Interviewer: The target is the suppressor of fused domain protein from Myxococcaceae, and the binder is a 71-residue minibinder. Both the structures and the shifts in binding discussed here are computed, by a model that judges predicted interfaces, and none has been measured.
Target sequence: MHMNISTHLESILGSIERGCSASGAPTGVQGCRFRDQPDTSATTYATLGLSHHVLRLKGAREVRQELLLSVQASQARDELAGTLFEVATRMLQDHRALLRGEVVHLGGPILHGTEATALYASSPVLFPESLATFSSTTPPTVFVWLFPVLPSEVRFIVAHGWSAFEGLLERNAPDLLDLHRAPIV
Starting binder sequence: MWRRYDAMFRAVESGEKVVFRIPDDAADDDEEANRLIGGAYWALMDYEPDDRLRFREYEDGDGTVYELELR

The two are predicted to dock like this:
């Protein structure tokens, strides 16, 4: 029996700690969370079922995607699955894939009492390389790690591009799992 | 870490044609296969305003071939 996507995720991230119900899930898209991922200080939220949709890329290319959002374990709240559902809903309006360096603006703060109102789309660089793709779908499913970015960082990305921003991330090494982190610009 | 998936795109930018083959029987958790496919798809998903990457994905016997080059 070939693995399905949830089995693939569990083989890499460990057993699903629990499913996450939040309002606003697109039809067929579920949320779940993983304890101790990407490391023992963190919790990771993921979508399951967004990859049932084929998403558009430039040049008439296609991909499937699932979304990841990681936070310090002490800051984990299951309404964070709702943040992923908000992003997924936006993607499904025109079936468009997220690109590296894309900034997704949210309707408000990620959680009450936090300042970030946007997410940066990145490859899953904090996770094992086996999480890069799930190749048993056609086209393959790619996992997109989303992390909060602050208004001054968004302005920097708009003005200078994602490559320059990632250079700052490399040099400053902020805790991207901390929902209360200070901006690096 | 931020450059983990950039090696393939950098090779293509330097003028290389990148070609690799993934067997049909590669396991879903095969790190090398997932890394190569991930590198190819992240090169496609690079946030750029134009379609600069020529990308091909096709069956070849009991495997799939990926070809990338910059136009």
């Amino acid at each position: 029996m070939h693995m399905n996507i949830s089995t693939h995720l569990e083989s890499i991230l460990g057993s699903i700690e629990r499913g996450c119900s939040a309002s606003g899930a697109p039809t067929g898209v579920q949320g779940c969370r993983f304890r101790d991922q990407p490391d023992t200080s963190a919790t990771t939220y993921a979508t399951l079922g967004l990859s049932h949709h084929v998403l558009r890329l430039k040049g008439a290319r296609e991909v499937r995607q699932e979304l990841l959002l990681s936070v310090q374990a002490s800051q984990a709240r299951d309404e964070l699955a709702g943040t992923l559902f908000e992003v997924a809903t936006r993607m499904l309006q025109d079936h468009r894939a997220l690109l590296r360096g894309e900034v997704v603006h949210l309707g408000g703060p990620i959680l009450h009492g936090t300042e970030a109102t946007a997410l940066y789309a990145s490859s899953p660089v904090l996770f094992p390389e086996s999480l890069a793709t799930f190749s048993s779908t056609t086209p393959p499913t790619v996992f997109v790690w989303l992390f909060p970015v602050l208004p001054s960082e968004v302005r920097f990305i708009v003005a200078h591009g994602w490559s320059a921003f990632e250079g700052l991330l490399e040099r400053n090494a902020p805790d991207l799992l901390d929902l209360h982190r200070a901006p690096i610009v | 870490m931020w450059r983990r998936y950039d090696a393939m795109f950098r090779a293509v930018e330097s003028g290389e044609k990148v070609v690799f083959r993934i067997p049909d029987d590669a396991a879903d958790d095969d790190e090398e296969a997932n890394r190569l496919i991930g590198g190819a798809y992240w090169a496609l998903m690079d946030y750029e305003p134009d379609d600069r990457l020529r990308f091909r994905e096709y069956e070849d016997g009991d495997g799939t071939v990926y070809e990338l080059e910059l136009r």
The first step is W2F/E31A. Residue 2 lies in the binder's N-terminal loop and residue 31 in its second helix. How does the pair do?

Designer: It outperforms the starting design in silico and becomes the parent. Binder Trp2 already packs against target Val125, Trp145, Phe147, Glu166, Leu169, Glu170 and Leu176. Phe2 keeps all of that, and its backbone hydrogen-bonds to Glu170 as well as Arg100. Ala31 packs on target Ser130, which Glu31 only grazed. A smaller aromatic probably suits this pocket, but the two substitutions arrive together, so neither can claim the gain.

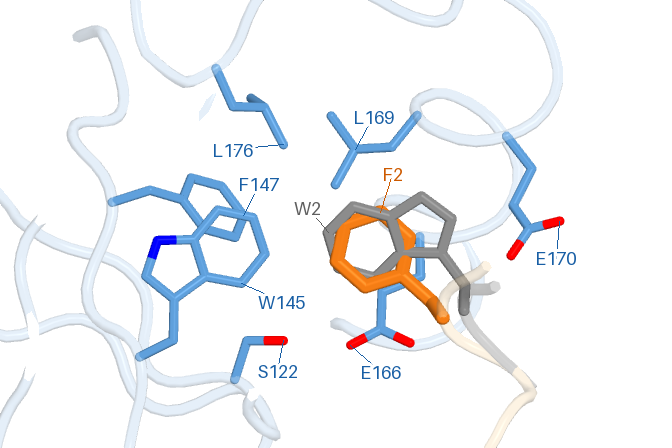
W2F, with the old side chain in gray, the new one in orange and target residues including Trp145, Phe147 and Leu169 in blue. In every panel, a dashed line is a polar contact in that particular model; the description keeps to bonds found in a majority of the models.

Interviewer: Next is Y5E/E48A, one substitution in the N-terminal loop and one in the loop after helix 2.

Designer: This one underperforms the parent in silico, so the parent stays. Tyr5 packs on target Ser123, Pro124, Val125 and Ala132; Glu5 has only a faint contact with Ser123. A charged side chain is likely a poor replacement for an aromatic one on this largely nonpolar patch. Residue 48 has no steady contact before the change and only slight ones after it.

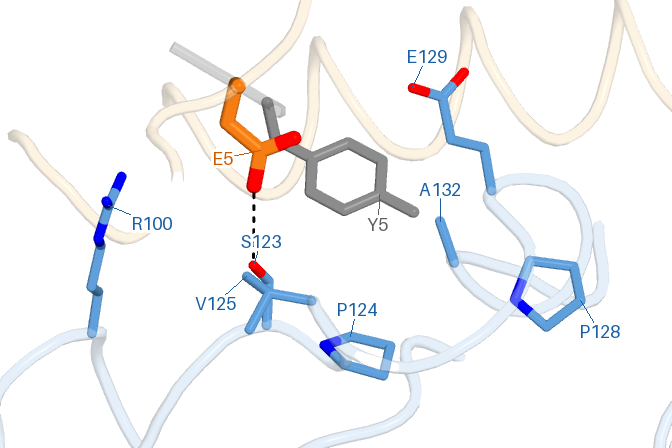
Y5E beside target residues Ser123, Pro124, Val125 and Ala132.

Interviewer: E48A appears again, now with R4M, one position earlier in the N-terminal loop.

Designer: Predicted binding falls far below the parent's, and R4M/E48A is dropped. In the parent, Arg4's side chain hydrogen-bonds to the backbone of target Val125 and Phe127 and packs on Val125 and Glu129. Met4 keeps only a trace of contact with Glu129. Methionine is uncharged and can't replace those hydrogen bonds, which may be the main cost. The whole pose also shifts, and Phe2 loses Leu176.

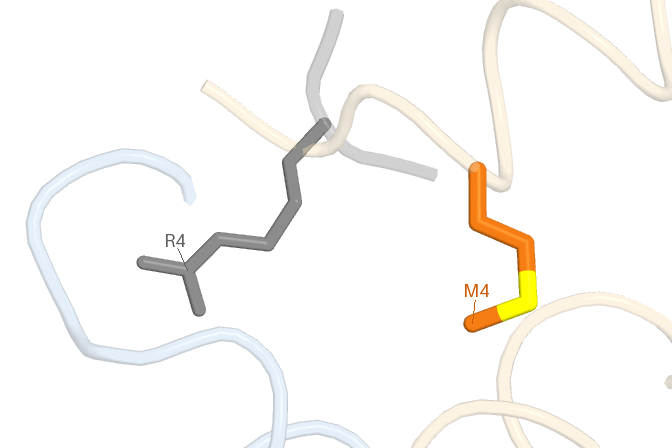
R4M, with the old binder laid onto the new pose; no target residue is close enough to be drawn.

Interviewer: What if R4M is paired with D29N instead, in the loop leading into helix 2?

Designer: Again it underperforms in silico by a wide margin, and the parent is unchanged. Here Met4 does pack, on target Pro124, Val125 and Glu129, yet both of Arg4's hydrogen bonds are gone. That suggests nonpolar contact alone doesn't make up for them. Met1 also loses Val125 and Leu126, while Asn29 gains packing on target Met3.

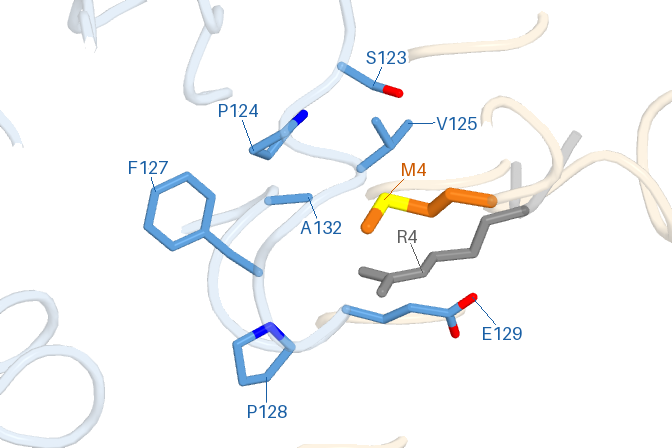
R4M beside target residues Pro124, Val125, Phe127 and Glu129.

Interviewer: Then D29N joins Y5E.

Designer: Y5E/D29N ranks far below the parent in the predictions and isn't carried forward. Glu5 has no steady target contact at all, so Tyr5's packing is lost outright. Nearby, Met1 comes away from target Val125 and Leu126, and Phe2's backbone loses Arg100. As before, swapping an aromatic for a charge is the likeliest problem, though D29N could contribute.

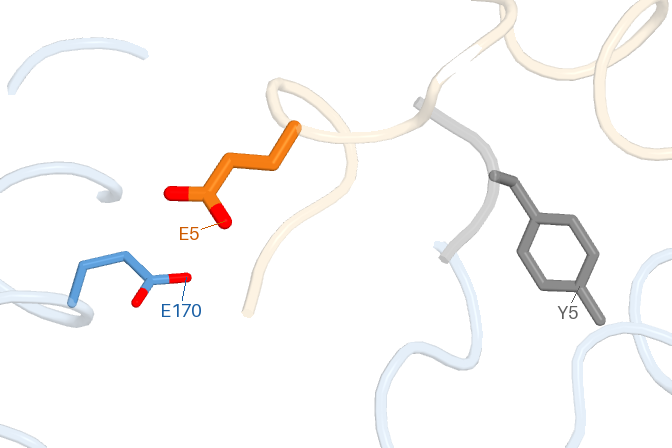
Y5E, with the old binder laid onto the new pose and target residue Glu170 drawn.

Interviewer: The following step is D29V/Y41H. Residue 41 is in helix 2.

Designer: In silico it underperforms badly, leaving the parent in place. The model can't place this complex reliably, so the new contacts can't be read. What is at stake is clearer: Tyr41 packs on target Leu57, Val63, Pro140 and Val142. Histidine is smaller and more polar, which may fit that greasy surface less well, but D29V can't be excluded as a cause.

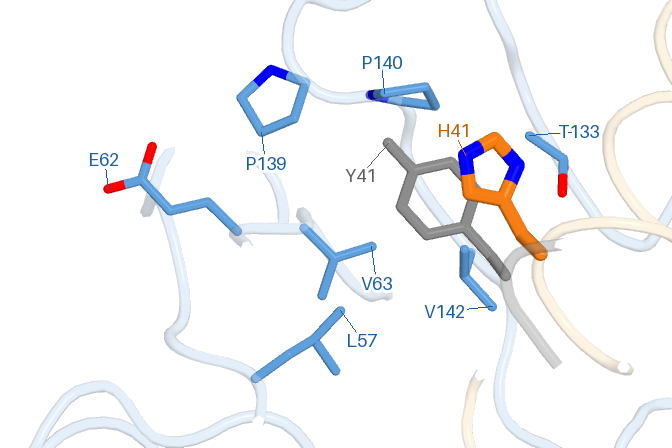
Y41H beside target residues Leu57, Val63, Pro140 and Val142.

Interviewer: N34Q/L44F changes two helix 2 positions. What happens there?

Designer: It underperforms the parent, and the contacts don't readily say why. Gln34 still packs on target Ser130 and bonds to Thr133, but its side chain trades the backbone of Ser130 for Ser135. Phe44 keeps Leu57 and Arg61 and adds Lys58. Ala31, meanwhile, loses Ser130. More contacts at the changed positions don't bring better predicted binding.

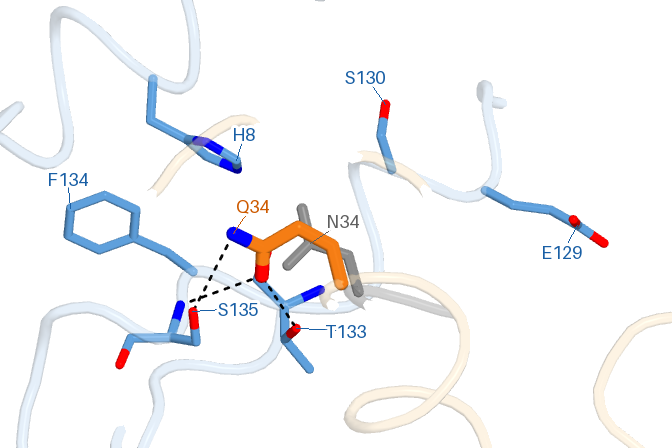
N34Q beside target residues Ser130, Thr133 and Ser135.

Interviewer: Residue 44 changes again in Y41W/L44E.

Designer: That pair also underperforms in silico, and the parent holds. Trp41 keeps every contact of Tyr41 and picks up target Glu62. Glu44 retains Arg61 but loses Leu57, and Ile37 comes off Pro140. A charged side chain is probably a weak partner for Leu57, though the larger aromatic at 41 may carry some of the cost.

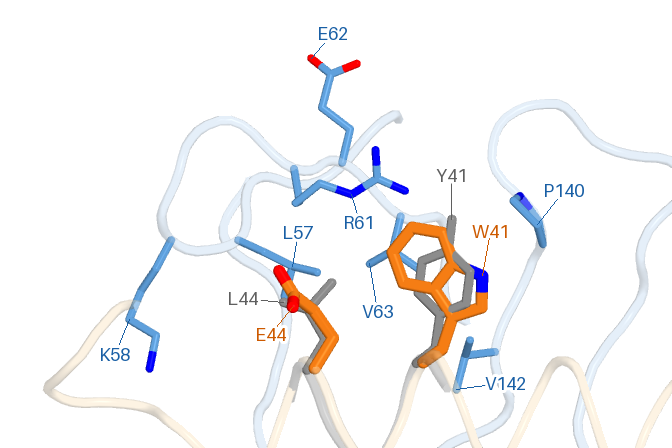
Y41W and L44E beside target residues Leu57, Arg61, Glu62 and Val63.

Interviewer: Now Y41R/Y47I, the second position being in the loop after helix 2.

Designer: Predicted binding drops a long way, so neither substitution is kept. No trustworthy pose comes out, and only the parent's contacts can be discussed. Tyr41 covers the nonpolar patch around target Val63 and Val142, where an arginine's charge is likely unwelcome. Tyr47 packs on Leu99, Gly101, Glu102 and Trp162, and its backbone pairs with that of Arg100. The two effects can't be separated.

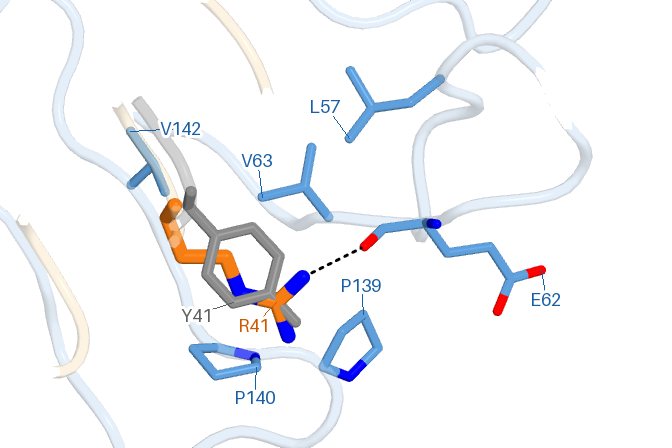
Y41R beside target residues Leu57, Val63, Pro140 and Val142.

Interviewer: F2W/R4E puts tryptophan back at position 2 and changes position 4 too.

Designer: It underperforms the parent in silico. Trp2 hydrogen-bonds to target Ser122 but gives up its backbone bonds to Arg100 and Glu170 and its packing on Trp145 and Leu176. Glu4 loses both of Arg4's hydrogen bonds and sits near target Glu129. Two negative charges side by side should repel, a plausible part of the loss.

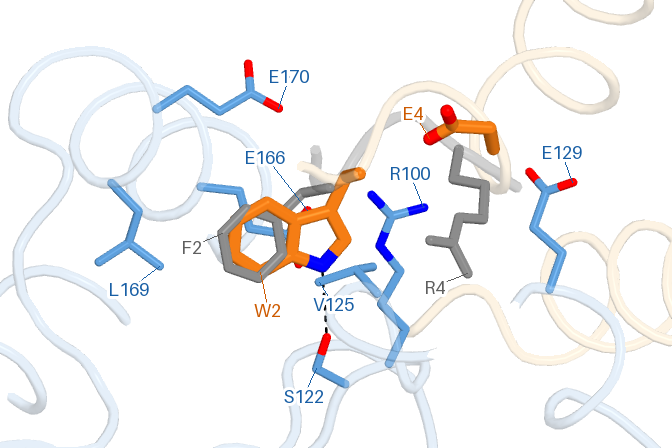
F2W and R4E beside target residues Ser122, Glu129, Glu166 and Glu170.

Interviewer: And F2L/Y5H, in the same loop?

Designer: Here too the computed result is worse than the parent's. Leu2 holds on to target Val125, Trp145, Phe147 and Glu166 but loses Leu169, Glu170, Leu176 and both backbone hydrogen bonds. His5 moves from Ser123, Pro124 and Ala132 to Glu129, keeping Val125. Both substitutions shrink an aromatic side chain, which may leave the surface less well covered. Arg4 also loses its bond to Phe127.

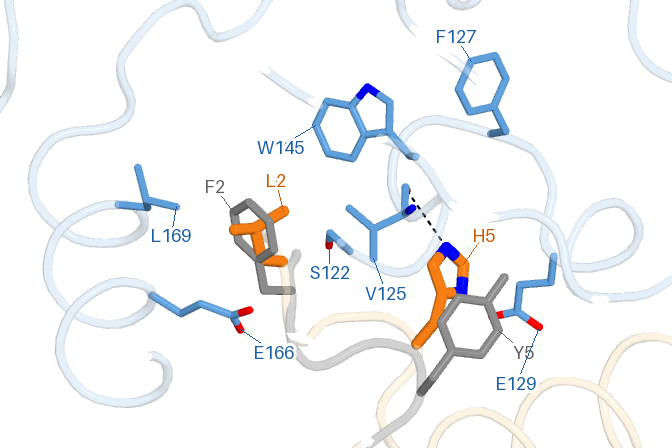
F2L and Y5H beside target residues Val125, Glu129, Trp145 and Leu169.

Interviewer: The next step, M45Q/Y47L, spans the end of helix 2 and the loop after it.

Designer: It falls far short of the parent in silico, again without a dependable pose. Met45 packs on target Leu57, Leu99 and Val142, a nonpolar setting where polar glutamine is likely less suited. Leu47 replaces an aromatic side chain that packs on Leu99 and Trp162. The blame can't be divided between them.

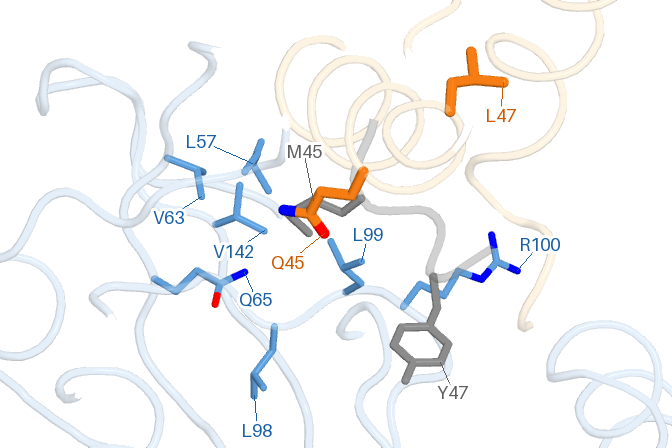
M45Q and Y47L beside target residues Leu57, Leu99, Arg100 and Val142.

Interviewer: E48M/D50E stays within that loop.

Designer: Surprisingly for such a quiet region, it underperforms by a large margin. Residue 48 has no steady contact before or after, and residue 50 only brushes target Lys58 in both versions. The visible losses are elsewhere: Arg4 from Val125, Asn34's side-chain bond to Thr133, and Met45's backbone pairing with Arg100. Why these substitutions would cause them isn't clear.

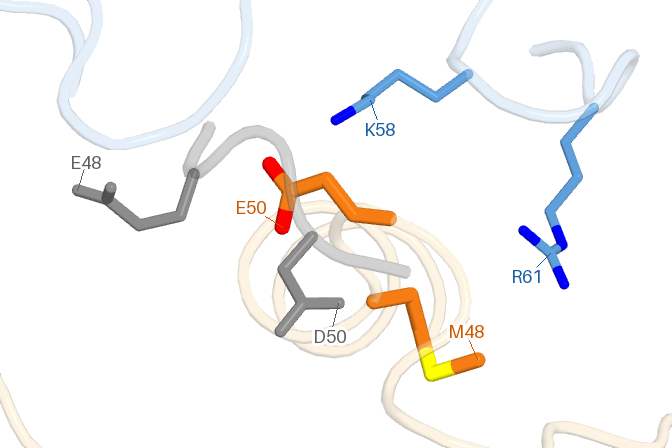
E48M and D50E, with the old binder laid onto the new pose and target residues Lys58 and Arg61 drawn.

Interviewer: Y41A/Y47F returns to two tyrosines.

Designer: The parent remains far ahead in the predictions. Ala41 barely reaches target Val142, losing Leu57, Val63 and Pro140, presumably because it is so small. Phe47 has no steady contact, even though it stays aromatic. Asn34 and Ala31 also come off Ser130, so the damage spreads beyond the two positions.

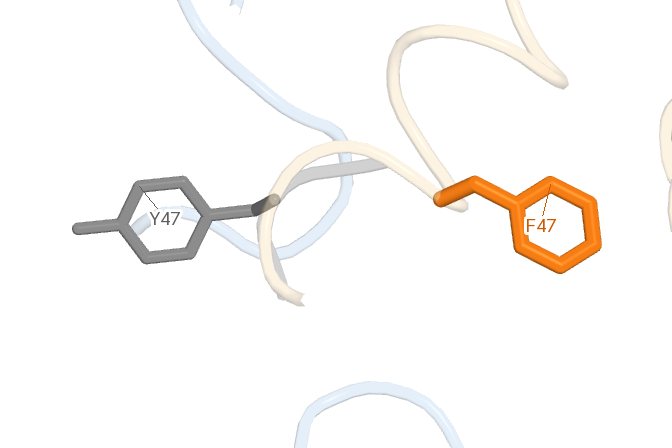
Y47F, with the old binder laid onto the new pose; no target residue is close enough to be drawn.

Interviewer: What about F2L/R4Y?

Designer: Another large drop in silico, and the parent survives. Leu2 now merely grazes target Val125. Tyr4 still packs on Val125 and Glu129 and hydrogen-bonds to the backbone of Pro124 and Phe127, but it lacks arginine's positive charge beside Glu129. Losing the aromatic at position 2 looks costly, though the pairing prevents a firm verdict.

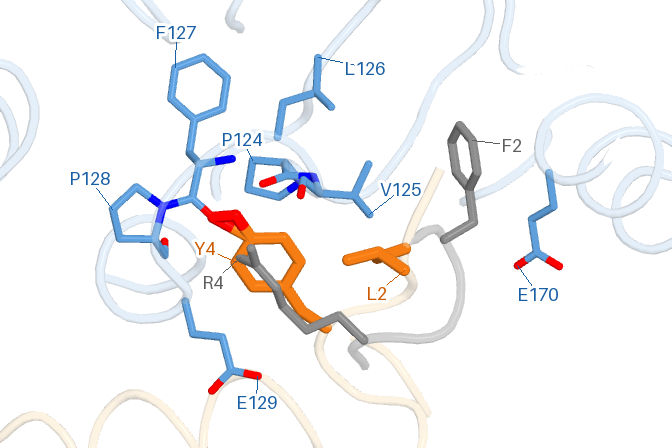
F2L and R4Y beside target residues Pro124, Val125, Phe127 and Glu129.

Interviewer: Then D28P/D29N, side by side in the loop before helix 2.

Designer: It outperforms the parent in silico and replaces it. On contacts alone that is unexpected. Pro28 keeps target Met3 but gives up Phe134 and the hydrogen bonds Asp28 makes to Ser136 and the backbone of Met3. Asn29 gains only light touches, on His8 and Ile12. The contacts don't explain the improvement, and the two substitutions aren't tested apart.

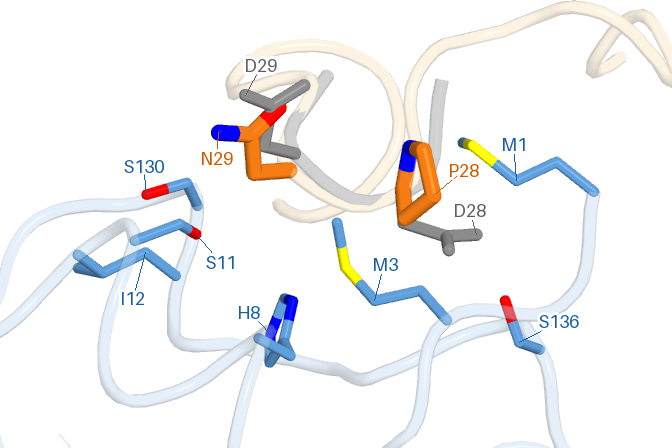
D28P and D29N beside target residues Met3, His8, Ser11, Ile12 and Ser136.

Interviewer: From that new parent, F9Y/E48A changes helix 1 and the loop after helix 2.

Designer: The pair underperforms, and the parent stands. Residue 9 has no steady target contact as either phenylalanine or tyrosine. Residue 48 swaps a faint touch on target Trp162 for one on Lys58. Nothing in these contacts accounts for the loss.

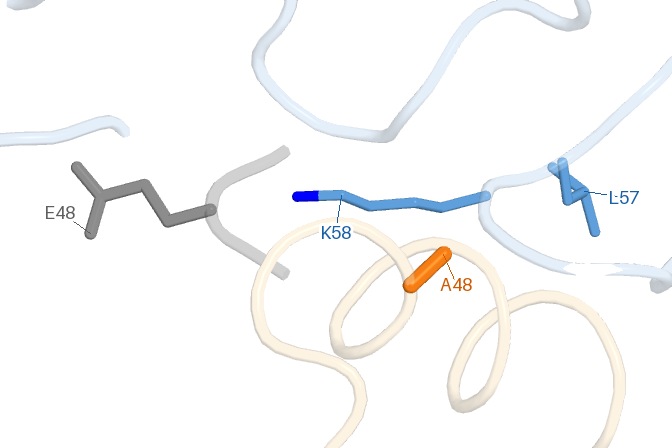
E48A, with the old binder laid onto the new pose and target residues Leu57 and Lys58 drawn.

Interviewer: And D6R/P49E, again helix 1 and that loop?

Designer: By a wide margin, it underperforms in silico. Asp6 forms a salt bridge with target Arg100; Arg6 puts a second positive charge there instead. That reversal is the likeliest reason, although Arg4 also loses Val125 and Ala31 loses Ser130. Pro49 only touched Lys58, and Glu49 has no steady contact.

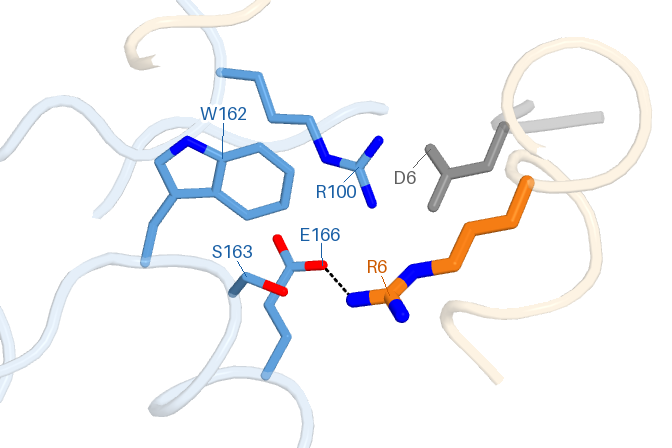
D6R beside target residues Arg100, Trp162, Ser163 and Glu166.

Interviewer: Which design ends up on top?

Designer: The one carrying W2F/E31A/D28P/D29N, which outperforms the starting design by a wide margin in silico, with a confidently predicted interface.
Final binder sequence: MFRRYDAMFRAVESGEKVVFRIPDDAAPNDAEANRLIGGAYWALMDYEPDDRLRFREYEDGDGTVYELELR

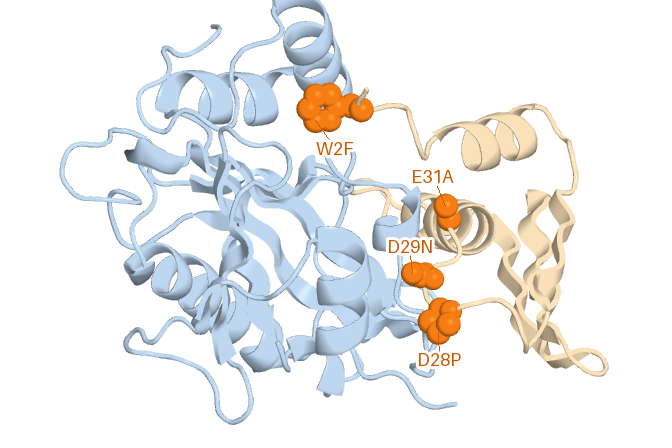
The whole final complex, with the target in pale blue, the binder in pale orange and the side chains that differ from the start as orange spheres.

Interviewer: So what does this target want from a binder?

Designer: The predictions favor an aromatic at position 2, over target Val125, Trp145, Phe147 and Leu169. Phenylalanine looks best, and both steps with leucine there do worse. Position 4 favors arginine, bonding to the backbone of Val125 and Phe127 beside Glu129; methionine, glutamate and tyrosine all sit in losing pairs. Position 5 favors tyrosine over glutamate or histidine, and position 6 a negative charge facing Arg100.

In helix 2, tyrosine at 41 suits the nonpolar patch of Leu57, Val63, Pro140 and Val142; histidine, tryptophan, arginine and alanine all come with losses. Leucine at 44, methionine at 45 and asparagine at 34 are also best left alone, as is tyrosine at 47, where even phenylalanine loses its contacts.

What to avoid is charge on the nonpolar patches, like charges near Glu129 or Arg100, and the assumption that a position with little contact is free to change: every step altering residue 48 does worse. The loop at 28 and 29 does accept proline and asparagine together, for reasons the contacts don't show. Since every step pairs two substitutions, these are leanings about positions, not proof for any single change.